# A nanobody against a DUF4154 domain protein

A phenylalanine on one of the target's helices sat at the centre of this site, touched by four side chains of the starting nanobody. The target was a DUF4154 domain-containing protein from a Terriglobia bacterium. Nothing was tested at the bench; all structures and effects on binding were computed.

Target sequence: MGTPTASWEPRWCGVFTERSPGDSKIRRAPRMRFHFTVAVGLALVITAAWGQVADEYQVKAFFLYNFTRYVEWPAQRFNSPSDPLVICVLGQNPFGNALEEAVKGKAVDGRTLVVRGLSDLHPPCTCHILFVSASERKRFQAAAGVVRTAGVLTVGEAEGFVNDGGVINFKLDDGKVRFEINVEAAAQEQLHISSKLLSLARIVRK

Starting nanobody: EVQLVESGGGVVQPGGSLRLSCVASRIGFRIDFPAWYRQTPGNQRDWLATIVKTVIIDYADSVKGRFTVSRDNAKNTVYLQMNSLRPEDTALYYCRDIQTGYWGQGTLVTVSS

Predicted structure:
Amino acid sequence: MGTPTASWEPRWCGVFTERSPGDSKIRRAPRMRFHFTVAVGLALVITAAWGQVADEYQVKAFFLYNFTRYVEWPAQRFNSPSDPLVICVLGQNPFGNALEEAVKGKAVDGRTLVVRGLSDLHPPCTCHILFVSASERKRFQAAAGVVRTAGVLTVGEAEGFVNDGGVINFKLDDGKVRFEINVEAAAQEQLHISSKLLSLARIVRK
Amino acid sequence: EVQLVESGGGVVQPGGSLRLSCVASRIGFRIDFPAWYRQTPGNQRDWLATIVKTVIIDYADSVKGRFTVSRDNAKNTVYLQMNSLRPEDTALYYCRDIQTGYWGQGTLVTVSS
């Protein structure tokens, strides 16, 4: 009795299916269980302030979800019309729960969206989107030649990610999340990027 | 400090409509990445809709088809058109700029027969 492996290729991208709470946790307020009204008011103020600090990765998660809506993958990246779109996070997960919440209960062109953690990169990759955090840039560089032709939307956040062969790189501009797209890298991946998404990006040519 | 200001809340019968507006309190502050949320008592704020420029528009399943988010960039104003309102839409409605984290104080919508 074996699990069908042809549609998943589980050994290719490694599987890190459970997020580590320690590395992705948002800094939590101390427990403020005072029996006085003043303590209740203080706890509410602290909660509101911390919600604002966590917004960078909520914005990036929102964009990762929307990339699934505005990018078309080559047909051979799927075995059936109902195969999921897979968003992978390489290494430590900086999103906490934000990425899974962004895709929860959503589908694109009849495909559910799933989020997976990866511990390393091995070809061939089942990921349609591969997010590479800044700490994983060197690991991506080592595998970029194989990933660049695998029909994978690679998304980074470290300076130089596009020069490493990445397709999309997030940048902070005056505290705001922006992104650049290397259209030649997208073409090498056989990805079609909607003109709507391109209009939001800084276009990079190599 | 910048504060977003919602308006247009009120009392409406089931099946009715309301249009919410959101502006910034400081002149010159551009609302960049607006989203609408709502909150019922005892619950977390629920995301409803987002509009990035006029290009990326998305909705929560609970409001898709009934609510429309839009913006007028010349007026730096964000709108939420709410149609076919139901009693379960009764909530405090918030505008947020996700890029900066600024929230409004909320505008109350009550849907009752």

Numbering runs sequentially along each chain, without an antibody scheme. The central phenylalanine was target F62, contacted by binder F33, T50, V52 and I56. All mutations were in the binder, and each step was built on and compared with the template, the best design up to that point.

## CDR3 and the target's K176 edge

In step 1, the R96A+T100H variant was predicted to perform worse than the template. Binder H100 rested on target K176, which threonine had only grazed, but alanine gave up the salt bridge from binder R96 to target D55. The pose shifted, and binder D32 no longer packed against K176.

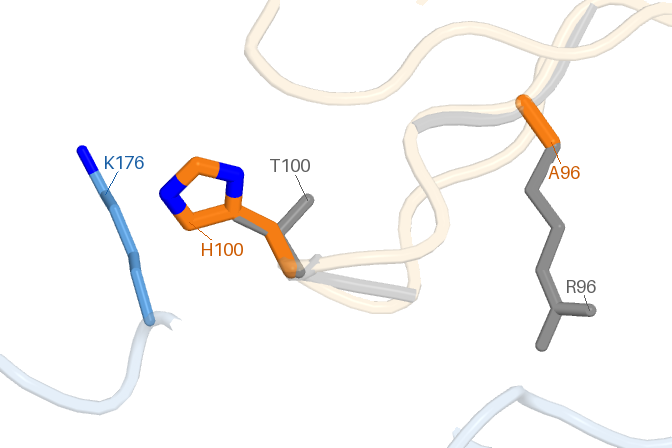
R96A+T100H near target K176, with old side chains in gray, new ones in orange and target residues in blue. Each close-up shows one of several predicted models, with close polar atoms joined by dashes; the text goes by what most predictions agree on, which may be fewer bonds.

## The hydrophobic patch around target F62

Step 2 introduced I31L+V52Y+I57T, which was expected to bind more tightly and became the template. Binder Y52 lay against target F63 and L200, where valine had touched F62 and L200. Binder position 31 still made no stable contact, and position 57 kept its backbone hydrogen bond to target R69. An aromatic ring plausibly suited the patch, although it was not tested alone.

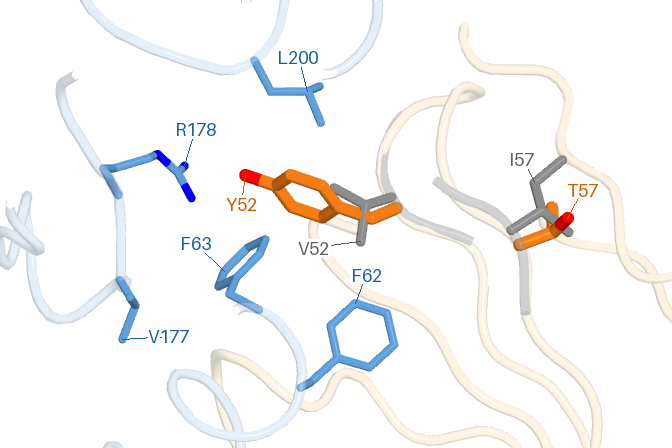
V52Y+I57T with target F62, F63 and L200.

In step 3, F33Y+Y52F+R96E greatly decreased modelled binding, and no reliable pose emerged. In the template, binder F33 and Y52 had covered target V59, F63 and L200, while binder R96 only brushed target Q58. A hydroxyl at 33 may have fitted poorly among hydrocarbons, but any of the three could have been responsible.

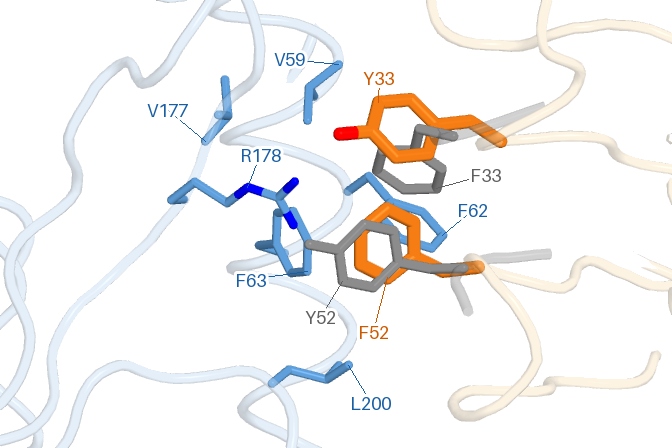
Y52F+F33Y with target V59, F62, F63 and L200.

The I56S+Q99Y variant of step 4 was predicted to perform far worse, and could not be placed with confidence. Binder I56 had packed against target N66, Y70 and L200, a surface that small, polar serine would struggle to cover. Binder Q99 had hydrogen-bonded to the backbone of target V177, so two well-connected side chains changed at once.

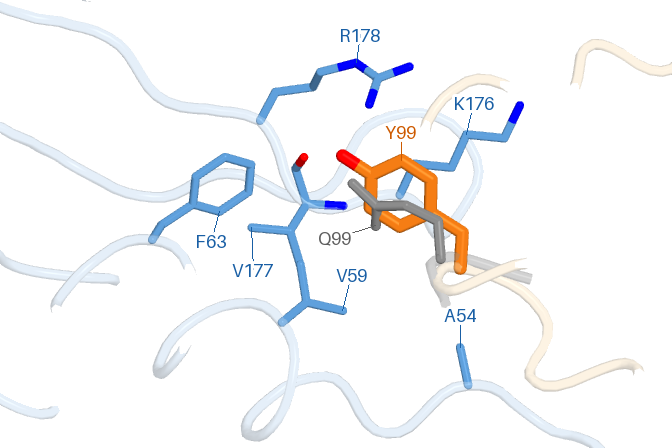
Q99Y, laid onto the template's pose, with target V59, K176 and V177.

Step 5 tried I98L, which came out probably indistinguishable from the template and was not kept. The binder's leucine reached target F62, whereas isoleucine had skimmed target A54 and V59. Binder D32 also regained its packing on target K176, but these additions brought no clear benefit.

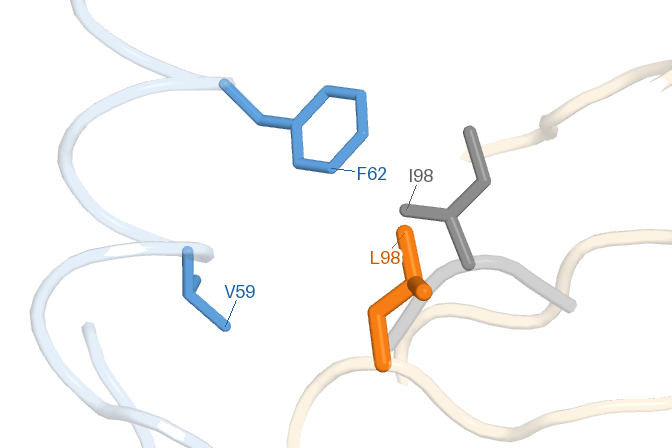
I98L with target V59 and F62.

In step 6, F33L greatly increased modelled binding and was carried forward. Binder L33 sat on target V59 and F62 instead of V59 and F63. Elsewhere, binder Y52 added target F62, binder D32 packed on target K176, and binder I98 met target Q58. The gain belonged to this single mutation, perhaps because a smaller, still hydrophobic side chain let its neighbours settle closer.

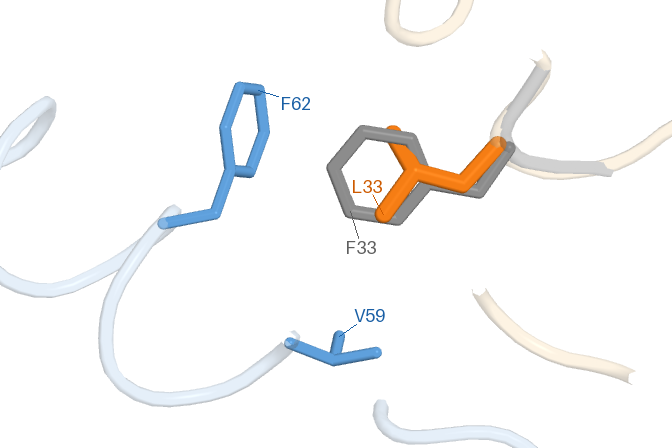
F33L with target V59 and F62.

## CDR2 along the target helices

In step 7, the T50I+V55D+I56L variant was predicted to perform far worse than the template. No dependable pose was found. Binder T50 and I56 had both touched target F62, and binder V55 had lain against target K196 and L200. Putting a carboxylate beside that leucine may have been costly, as may changing the branching at 56.

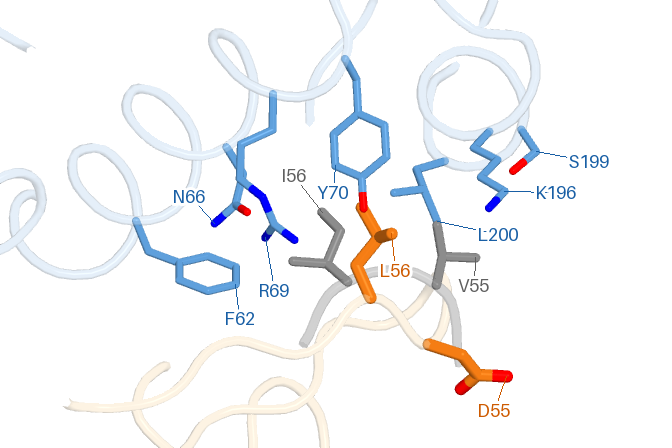
I56L+V55D, laid onto the template's pose, with target F62, Y70, K196 and L200.

Step 8 brought Y52I+V55R, expected to bind much more loosely. Binder I52 kept target F62 and L200 but lost F63. Binder R55 traded packing on target K196 and L200 for a hydrogen bond to target S199. The pose moved, and binder I56 left target N66. One polar bond apparently could not replace the hydrophobic cover.

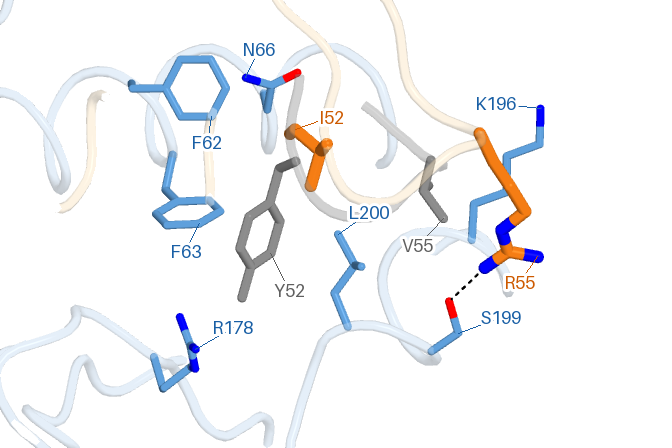
Y52I+V55R with target F63, K196, S199 and L200.

## The polar rim

In step 9, D58E+R96T+I98V decreased modelled binding. In a shifted pose, binder E58 touched target F62 and hydrogen-bonded to target N66, but lacked the aspartate's salt bridge to target K106. Binder T96 lost the arginine's hydrogen bond to target Q58, and binder V98 exchanged packing on that glutamine for a backbone bond to target A54. The lost polar pairs may have outweighed the new ones.

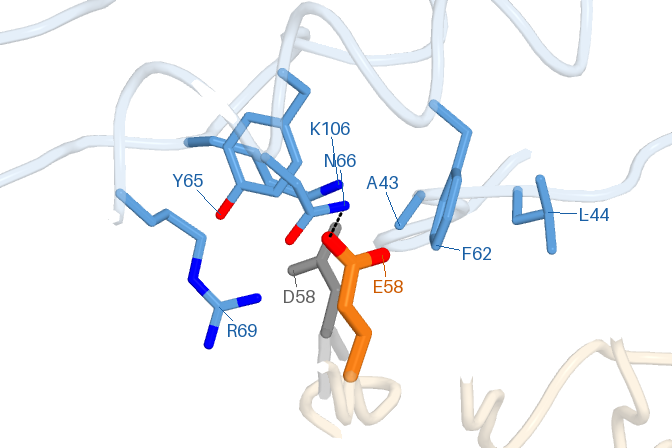
D58E with target F62, Y65, N66 and K106.

The T100W variant of step 10 was predicted to perform worse than the template. The binder's tryptophan covered target G175 and K176, more than threonine had reached. However, binder K53 ended up near target R178, and repulsion between these positive charges may explain the result.

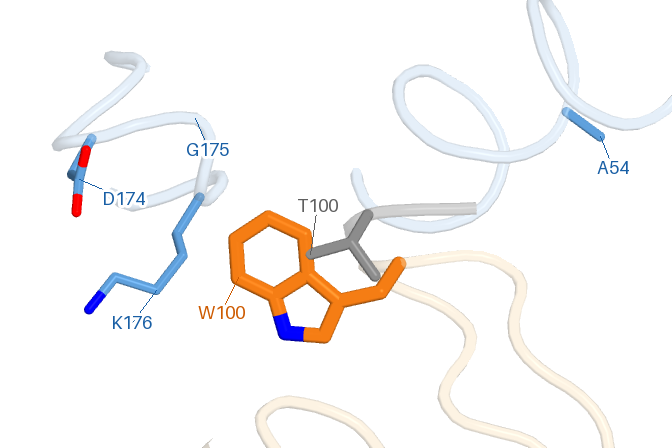
T100W with target G175 and K176.

## The hydrophobic patch and its neighbours

Step 11 combined L33S+Y52K, expected to bind far more loosely. The model could not settle on a pose. Binder L33 and Y52 had together covered target V59, F62, F63 and L200, and a hydroxyl and a positive charge were presumably poor partners for that oily surface.

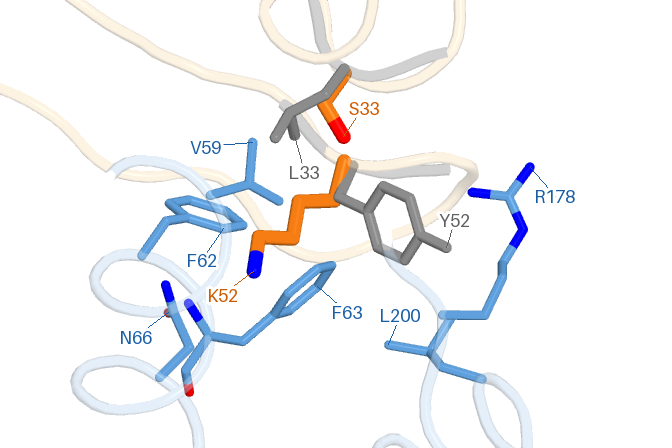
Y52K+L33S, laid onto the template's pose, with target V59, F62, F63 and L200.

In step 12, D32E+Y52V sharply decreased modelled binding. Binder E32 kept the salt bridge to target R178 and added one to K176. Binder V52 fell short of target F63, however, and binder I56 again left target N66. The resemblance to step 8 suggested that losing the tyrosine mattered in both.

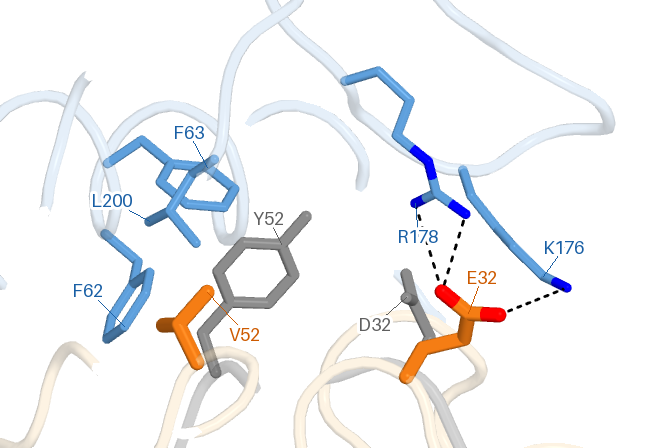
Y52V+D32E with target F62, F63, K176 and R178.

The I56A+G101P variant of step 13 was predicted to perform far worse, with no trustworthy pose. Alanine was probably too short to fill binder I56's place among target F62, N66, Y70 and L200. Binder G101 had made only glancing contact near target A54, but proline could also have distorted the backbone.

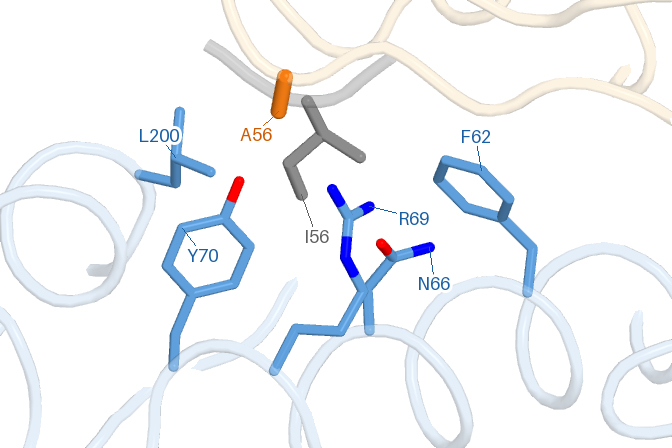
I56A, laid onto the template's pose, with target F62, N66, Y70 and L200.

## Contacts around target V59

Step 14 tested T50D+I56L+Q99Y, probably a looser binder than the template. Binder D50 largely withdrew from target F62, and binder L56 touched target F63 instead of F62. Binder Y99 stayed on target V59 but hydrogen-bonded to the backbone of target G175 rather than V177. As the pose shifted, binder L33 left V59 and binder D32 switched its salt bridge from target R178 to K176, leaving no single identifiable cause.

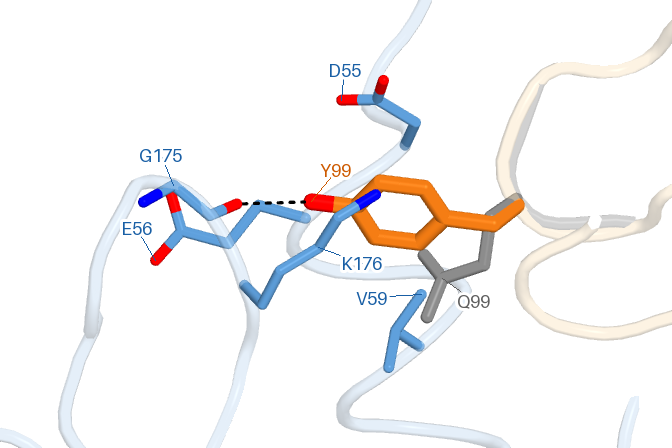
Q99Y with target V59, G175 and K176.

In step 15, T50I+I98T left modelled binding about the same, so the template stayed. Binder I50 packed on target F62 as threonine had, while binder T98 lost target Q58 and only grazed target D55 and V59. Both positions seemed to tolerate these swaps despite a shift in pose.

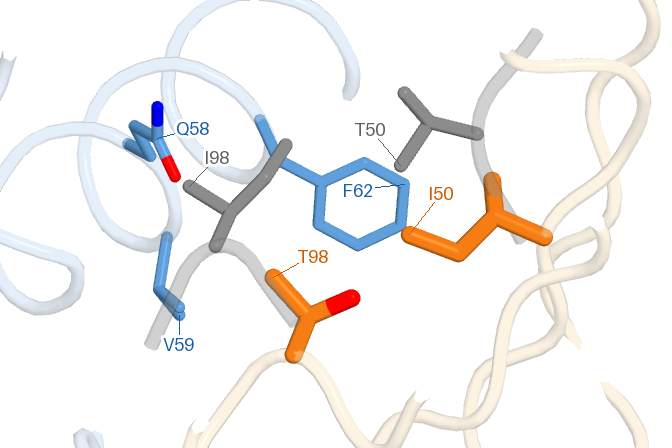
I98T+T50I with target Q58, V59 and F62.

In step 16, the F29Y+I98L variant was predicted to perform better and became the template. Binder position 29 made no stable contact before or after. Binder L98 gave up target Q58 for light contact with A54 and V59, and binder R96 lost its hydrogen bond to Q58. The contacts did not explain the gain, and I98L alone had been neutral on an earlier template.

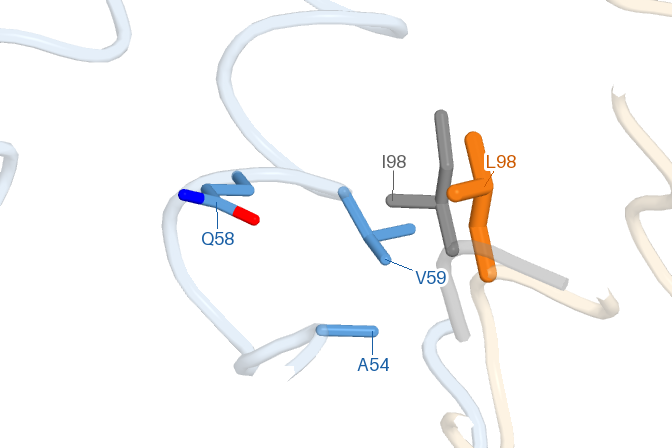
I98L with target A54, Q58 and V59.

## What the predictions favored

The best design carried F29Y+I31L+F33L+V52Y+I57T+I98L. It had a confidently modelled interface and was predicted to bind far better than the start.

Final nanobody: EVQLVESGGGVVQPGGSLRLSCVASRIGYRLDLPAWYRQTPGNQRDWLATIYKTVITDYADSVKGRFTVSRDNAKNTVYLQMNSLRPEDTALYYCRDLQTGYWGQGTLVTVSS

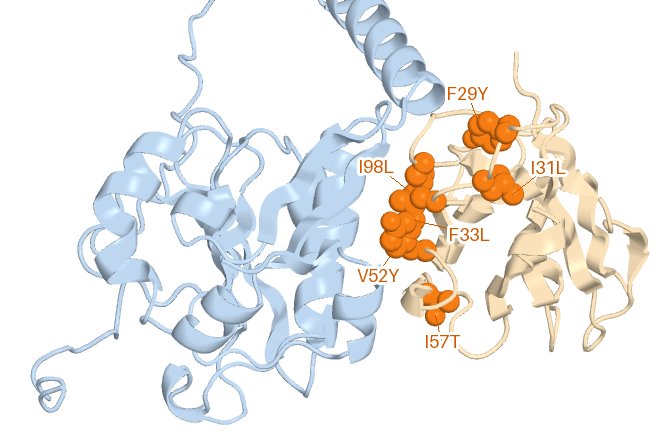
The final complex, with the target in pale blue, the binder in pale orange and the mutated side chains as orange spheres.

The predictions favored close hydrophobic cover of target V59, F62, F63, Y70 and L200. In the binder, this meant leucine at 33, tyrosine at 52, valine at 55 and isoleucine at 56, with threonine or isoleucine at 50. Only leucine 33 was shown to help on its own.

Around that core, the best design kept salt bridges from binder D32 to target R178 and from binder D58 to target K106. Binder Q99 and the backbone of binder T57 hydrogen-bonded to target V177's backbone and target R69, respectively.

The predictions disfavored variants with charged or very small side chains in the core, a replacement for binder Y52, or a bulky ring at binder position 100. Most of these changes came in combinations, so their individual costs remained uncertain.